# Mutating a nanobody against a Pseudomonas DUF7693 protein

Our target is a DUF7693 domain-containing protein from Pseudomonas: MAAHSSQVGSVSENTAAELSAREVCQVLREVTFERRMMTKESQASWDEIYAGYFVVSVEGWRISIYNDCDTLDYCEECISSDGRRWSFDSGDRFGTDPIALLSTWQHQTLERLLKAL

Here is our starting nanobody, numbered sequentially along the chain: EVQLVESGGRLVRTGGSLRLSCAASGRTFSRLNNGWFRQAPGKEREVVAAISGYKGSTWHADFVKGRFTISRDNAKNTVYLQMNSLKPEDTAVYYCAAGNTISPYFNLDYWGQGTQVTVSS

The predicted pose of the binder on its target:
């Protein structure tokens, strides 16, 4: 029996800061396992961004990833396919960066996939 | 909100050295990425070097590797370009720039007015 959710007018209010770093990490993890397709949004390839943000799309999710001179560093922002948002917050003491939550293998794999886009 | 002012451009002989400075003023300097660009007459503007605001990692174009070095002094809000072993083909207007992403495909948010470097034989 599915829980009833009939409050149509309140859906838009669930988008602000509701998306967790853990949810973003899971999407990225699924990219590393080739369960989700990742494409780039920018004209530039990873190696043409000398410092700054590289934006990718993962099946409707928009994820802004920091390229630190050809090194995968951290996630700055993510908007889920249903409009929920996560942003990097330096005041969060539990390391909310989705990239930091990846295993070593997942981090290396994601970096290789970003570089191949 | 951020103003960038380059200085240090002048006439130098082939083989000489020169340091360019880019003083930044405004609210937030330490989180922006910085780059040096150059444009010679009749040529497209090109990226010379970049330095990341987050960790201070650097990138240099192949045509300047071993000769030019970008650096940053956050206490002075100043970015430098040390130019050694200068060649006539380095003659150009050099621009300091800052923004979220240093790439040939993006317009950067902040640019200086440029400083002329002329290298004579």
């Amino acid at each position: 029996m599915a829980a009833h959710s009939s409050q149509v007018g309140s859906v838009s209010e669930n988008t602000a800061a509701e998306l967790s770093a853990r949810e973003v990490c899971q999407v990225l993890r699924e990219v590393t396992f080739e369960r989700r397709m990742m494409t780039k949004e920018s004209q530039a390839s990873w190696d043409e961004i000398y410092a700054g943000y590289f934006v990718v799309s993962v099946e409707g999710w928009r994820i802004s990833i920091y390229n630190d001179c050809d090194t995968l560093d951290y996630c700055e922002e993510c908007i889920s396919s249903d409009g929920r948002r996560w942003s990097f917050d330096s005041g969060d003491r539990f390391g909310t960066d989705p990239i930091a939550l990846l295993s070593t293998w997942q981090h290396q794999t994601l970096e290789r996939l970003l570089k191949a886009l | 909100e951020v103003q960038l002012v380059e200085s240090g451009g002048r006439l130098v002989r082939t083989g000489g050295s020169l340091r360019l400075s880019c003083a930044a003023s405004g609210r937030t300097f330490s989180r922006l990425n910085n780059g040096w660009f150059r444009q010679a007459p009749g040529k497209e503007r090109e990226v010379v070097a970049a330095i990341s605001g987050y960790k201070g990692s650097t990138w240099h174009a192949d045509f300047v590797k071993g000769r030019f070095t970008i650096s940053r002094d956050n206490a002075k809000n100043t970015v430098y370009l040390q130019m050694n072993s200068l060649k006539p083909e380095d003659t150009a207007v050099y621009y300091c720039a800052a923004g979220n992403t240093i790439s040939p495909y993006f317009n950067l948010d902040y640019w200086g007015q440029g400083t002329q470097v002329t290298v004579s034989s």

All the structures and binding outcomes we discuss are computed predictions, not laboratory measurements.

## S57H, T101M and I102V

We begin with S57H in CDR2 and T101M and I102V in CDR3, and this mutant scores below the start. Originally, binder Ser57 hydrogen-bonds to target Asp68, while binder Thr101 and the Ile102 backbone bond to the target's backbone at Tyr50, Ala51 and Tyr53. The mutant cannot be placed reliably, so we cannot say which contacts fail. The start remains the incumbent.

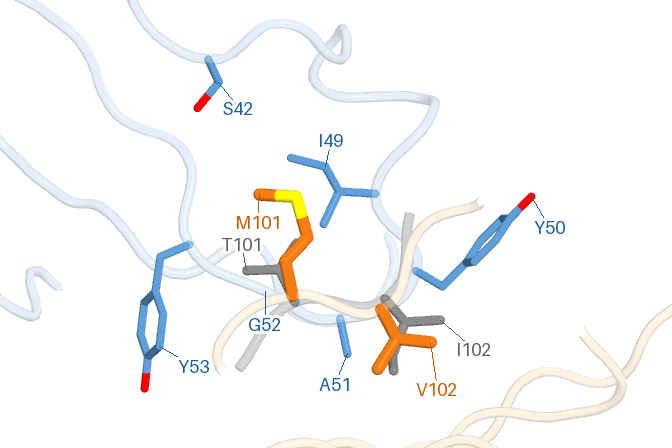
T101M and I102V near target Ile49 to Tyr53, with old side chains gray, new ones orange and target residues blue. Only one of the repeated predictions is pictured each time, with dashes for its possible hydrogen bonds; the discussion ignores those that don't recur across predictions.

## K55R, N100L and T101V

Next come K55R in CDR2 and N100L and T101V in CDR3, which leave predicted binding about unchanged. Arginine preserves lysine's salt bridge to target Asp73, and leucine, like asparagine, rests against target Tyr53. Valine cannot make threonine's hydrogen bond, but has a similar shape and still fits against target Ile49 and Gly52. We keep the incumbent.

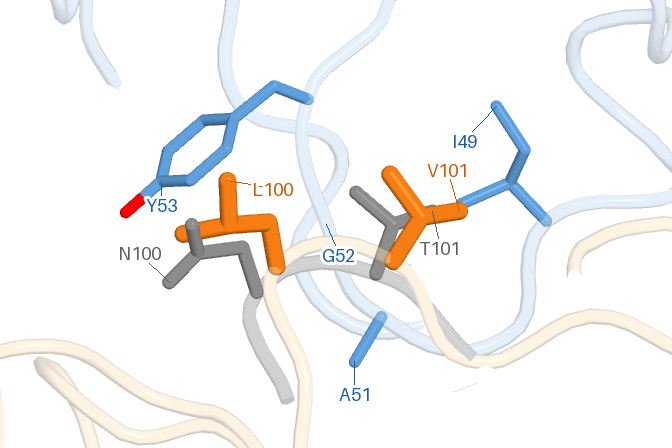
T101V and N100L beside target Ile49, Gly52 and Tyr53.

## T58E

With T58E alone, in CDR2, the modelled interface deteriorates. Binder Thr58 only grazes target Cys69, and the mutant's placement is too uncertain to interpret. A negative charge might be unwelcome near target Asp68, but that is conjecture.

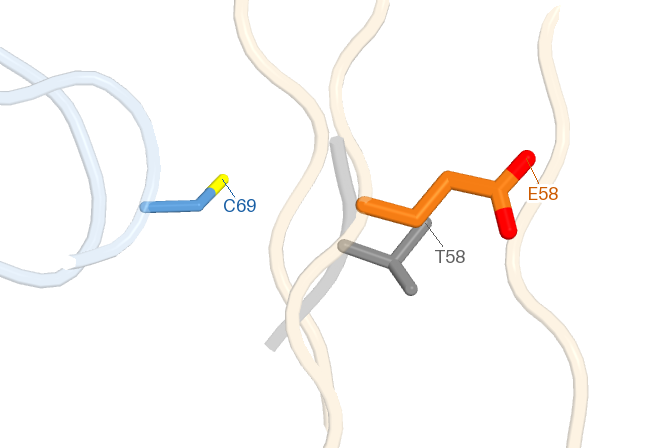
T58E next to target Cys69.

## Y54R and N100E

Now take Y54R in CDR2 with N100E in CDR3. This mutant is predicted to bind far more tightly and becomes the incumbent.

Binder Tyr54 lies against target Tyr74. Arginine keeps that contact and adds a salt bridge to target Asp73, although it also approaches the like-charged target Arg93. Glutamate at binder position 100 packs against target Tyr53, as asparagine does. The salt bridge is a plausible explanation, but the mutations arrive together, so we cannot divide the credit.

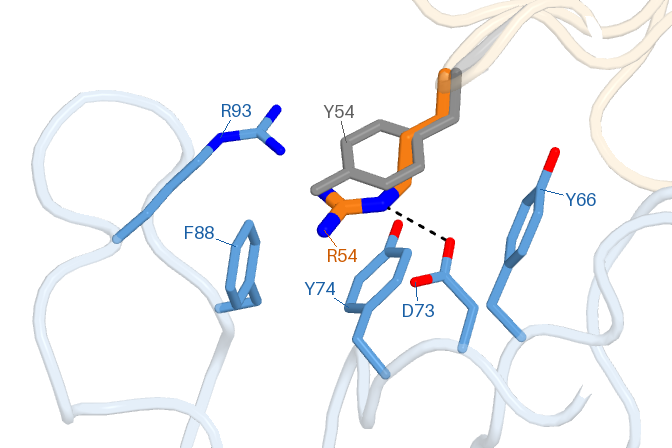
Y54R among target Tyr66, Asp73, Tyr74 and Arg93.

## N33P and T101M

Pairing N33P in CDR1 with T101M is predicted to weaken binding greatly. Proline stays against target Ala51 but cannot reproduce asparagine's hydrogen bond to target Tyr66. The nanobody shifts, and its Met101 backbone now bonds to target Tyr50 and Ala51. The disturbance reaches CDR2, where Ser57 loses its bond to target Asp68.

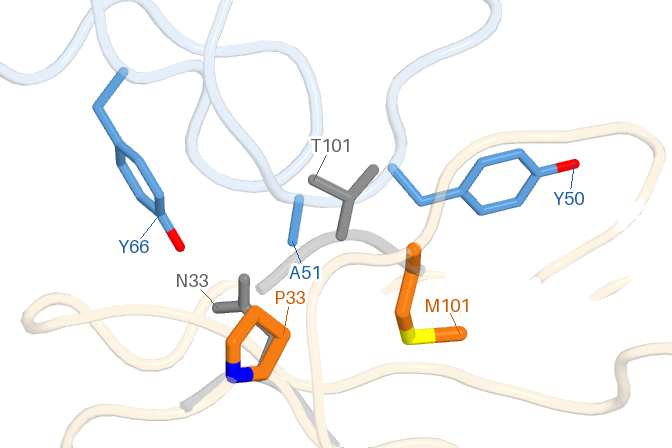
T101M and N33P near target Tyr50, Ala51 and Tyr66, with the old binder laid onto the new pose.

## G53S, W59M and T101M

Here G53S and W59M in CDR2 accompany T101M, and the mutant scores below the incumbent. Binder Gly53 brushes target Tyr66, whereas serine finds no lasting partner. Binder Met59 keeps tryptophan's contact with target Tyr50 and also reaches target Cys69. Meanwhile, the hydrogen bonds from binder positions 101 and 103 to the target's backbone disappear, which may outweigh any added packing.

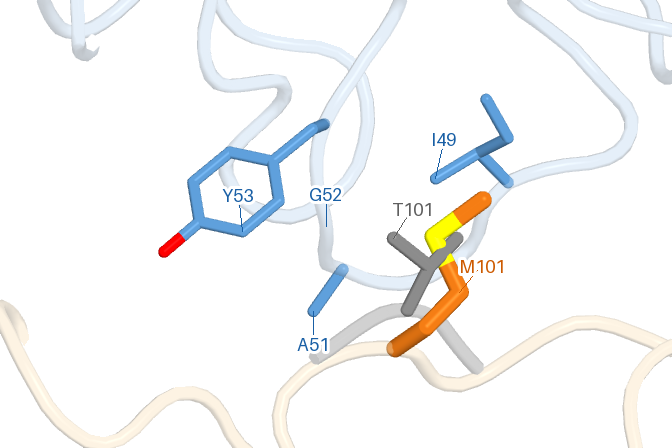
T101M with target Ile49, Ala51, Gly52 and Tyr53.

## T101M

What about T101M by itself? The modelled interface deteriorates sharply. Methionine touches target Ile49, Gly52 and Tyr53, but lacks the hydroxyl with which threonine bonds to the target's Tyr53 backbone. Remember that valine also lacks it, yet appears in a mutant that holds level. So we infer that shape matters too: a compact, branched side chain seems to suit this strand better than a long, flexible one.

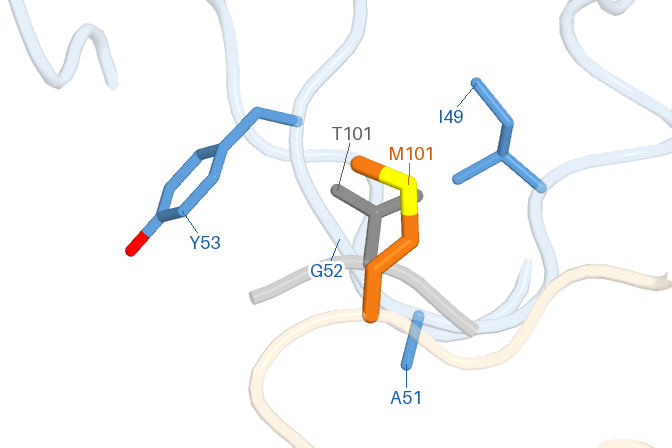
T101M alongside target Ile49, Gly52 and Tyr53.

## R31F, S52T and R54K

Combine R31F in CDR1 with S52T and R54K in CDR2, and the result scores far below the incumbent. Binder Arg31 only skims target Ser90, but binder Ser52 hydrogen-bonds to target Asp68, and binder Arg54 pairs with target Asp73. Even conservative replacements could upset that geometry, although without a trustworthy pose we cannot identify the cause.

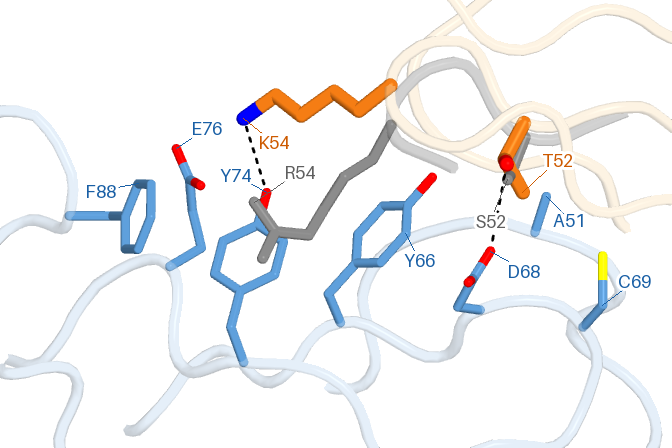
R54K and S52T near target Tyr66, Asp68 and Tyr74.

## N33P and W59M

The mutant carrying N33P and W59M is predicted to bind more weakly. Methionine again spans target Tyr50 and Cys69, while proline gives up the hydrogen bond to target Tyr66 and hardly reaches the surface. Both Pro33 mutants lose that bond and fall behind, which suggests the asparagine is useful, though neither isolates it.

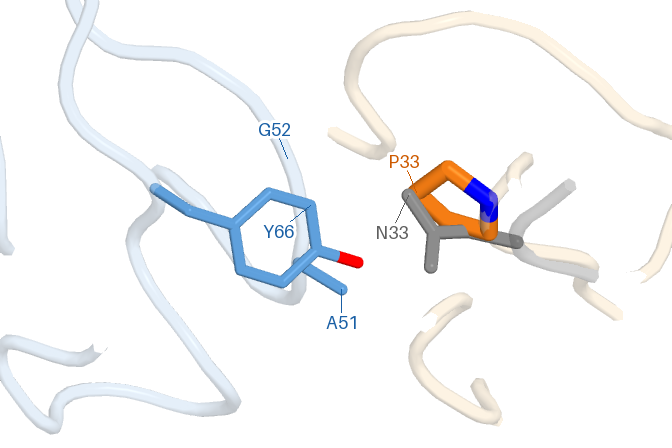
N33P facing target Ala51, Gly52 and Tyr66.

## P104A

We turn to P104A in CDR3, and the modelled interface improves. Proline sits against target Tyr50; alanine contacts target Glu48 and makes a backbone-to-backbone hydrogen bond with it. Unlike proline, alanine has a backbone NH to donate, which may explain the gain even though binder Ser103 loses its own bond to that glutamate. We carry P104A forward.

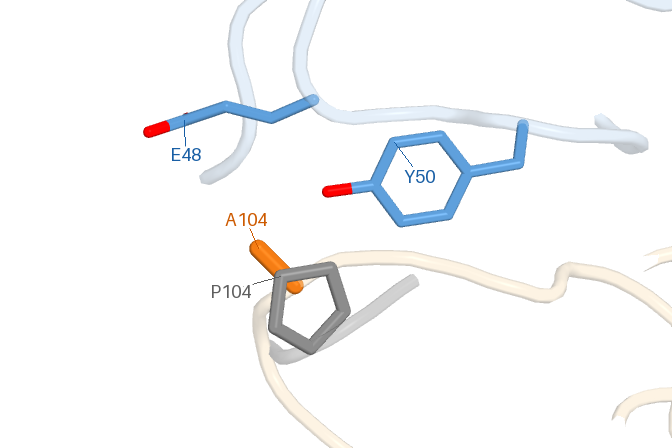
P104A beside target Glu48 and Tyr50.

## T101M with Ala104 in place

On this new incumbent, T101M is predicted to weaken binding. Methionine retains target Ile49 but loses threonine's packing against target Gly52 and its bond to the target's Tyr53 backbone. Neighbouring binder Glu100 also loses contact with that tyrosine, again suggesting a poor fit along the strand.

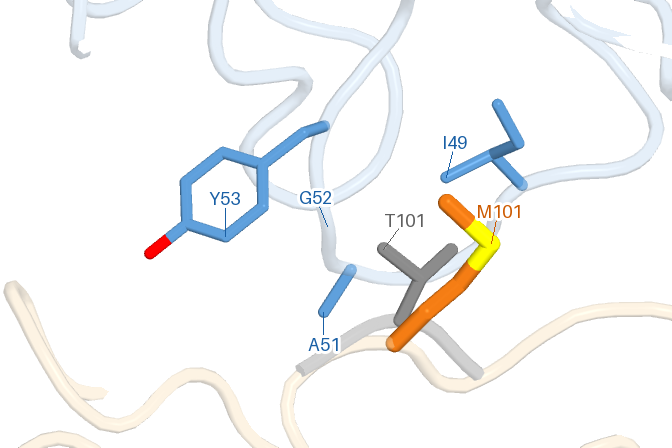
T101M near target Ile49, Ala51, Gly52 and Tyr53.

## S57G and Y105P

With S57G in CDR2 and Y105P in CDR3, predicted binding is much weaker. Glycine removes the hydroxyl that bonds to target Asp68, and binder Ser52 lets go of that aspartate too. Proline supplies none of tyrosine's packing against target Gln43 and Ala44. Two separate patches suffer, and either could account for the drop.

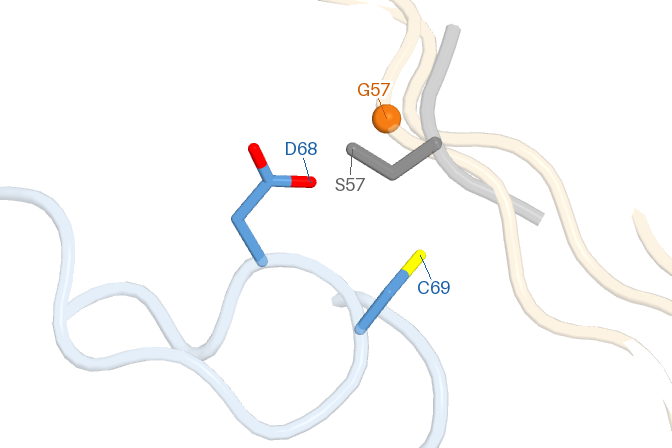
S57G next to target Asp68 and Cys69.

## I102M

The single CDR3 mutation I102M scores below the incumbent. Methionine keeps isoleucine's backbone bonds to target Tyr50 and Ala51, and even adds packing against that tyrosine. The contacts do not explain this result.

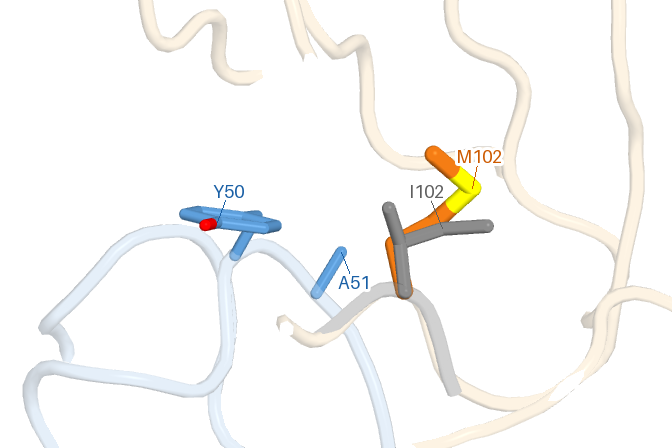
I102M with target Tyr50 and Ala51.

## R31D, W59M and N107D

Now we change each loop: R31D in CDR1, W59M in CDR2 and N107D in CDR3. Together they are predicted to strengthen binding, and all three enter the incumbent.

Binder Met59 touches target Cys69 as well as target Tyr50, and binder Ile102 gains packing against that tyrosine. Binder positions 31 and 107 have no stable target contact before or after, so any effect of the aspartates is presumably indirect. Notice that W59M also appears in two mutants that fall behind, so we cannot simply credit methionine.

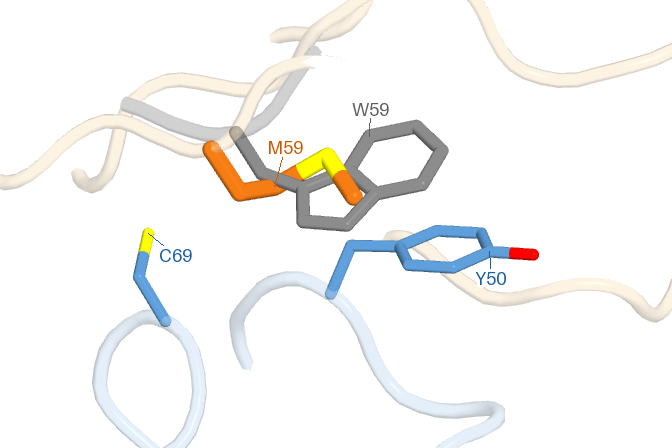
W59M beside target Tyr50 and Cys69.

## M59W, E100D and Y105G

When the reversal M59W joins E100D and Y105G in CDR3, the modelled interface deteriorates. Tryptophan contacts target Tyr50 and Cys69 just as methionine does, and the shorter aspartate still reaches target Tyr53. The visible loss is at binder position 105, where glycine leaves target Gln43 and Ala44 without the tyrosine ring. That is our likeliest cause, though it is not isolated.

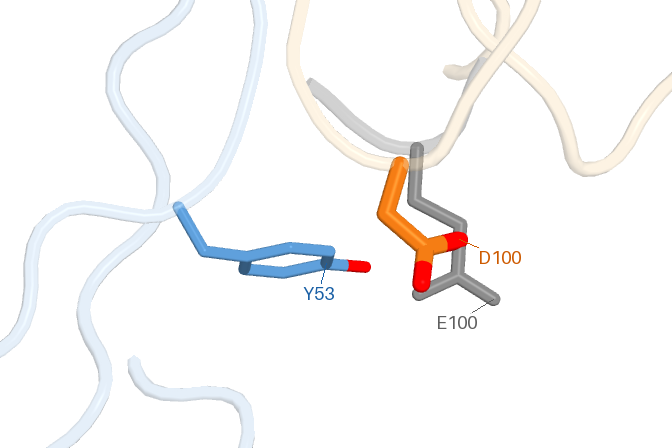
E100D next to target Tyr53.

## G53S, T101V and L108M

G53S in CDR2, with T101V and L108M in CDR3, gives a mutant predicted to bind more weakly. Binder position 53 still only grazes target Tyr66, and binder position 108 has no steady partner with either side chain. Valine keeps threonine's packing but loses its hydrogen bond, and binder Ala104 loses its bond and packing to target Glu48. Loosening both parts of CDR3 may explain the decline.

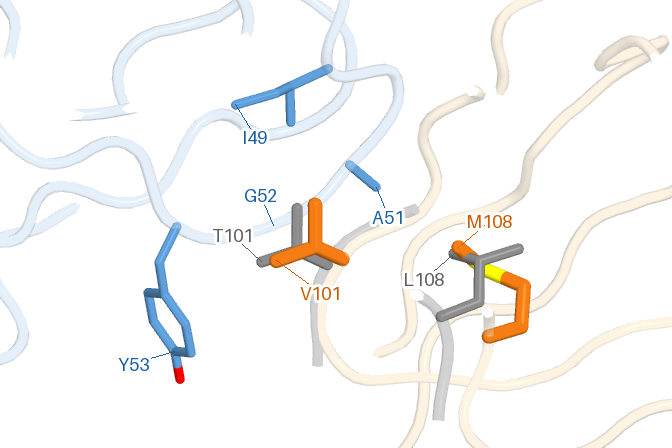
T101V and L108M, with target Ile49, Ala51, Gly52 and Tyr53.

## R31D, Y54R, W59M, N100E, P104A and N107D together

These mutations make our best design, which scores far above the start and has a confidently predicted interface: EVQLVESGGRLVRTGGSLRLSCAASGRTFSDLNNGWFRQAPGKEREVVAAISGRKGSTMHADFVKGRFTISRDNAKNTVYLQMNSLKPEDTAVYYCAAGETISAYFDLDYWGQGTQVTVSS

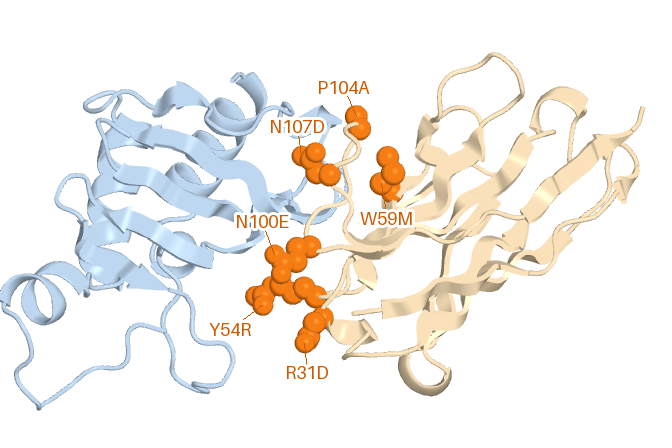
The final complex, with the target pale blue, the binder pale orange and the mutated side chains as orange spheres.

So what does this target want? The predictions favor a CDR3 that hydrogen-bonds along the target's backbone from Glu48 to Tyr53. On the binder, that means compact, hydroxyl-bearing Thr101, isoleucine at 102, and alanine with its free backbone NH at 104. The ring of binder Tyr105 also appears useful against target Gln43 and Ala44.

In CDR2, they favor small hydrogen-bond donors, Ser52 and Ser57, for target Asp68, and positive side chains, Arg54 and Lys55, for target Asp73. Binder Val47 and Met59 give target Tyr50 a hydrophobic surface, binder Asn33 bonds to target Tyr66, and binder Glu100 rests against target Tyr53. The mutations at binder positions 31, 54, 59, 100 and 107 are supported only in combination.

The predictions argue most directly against methionine at binder position 101 or 102. With less certainty, they also disfavor glutamate at 58, proline at 33, and giving up the binder's Ser57 hydroxyl or Tyr105 ring.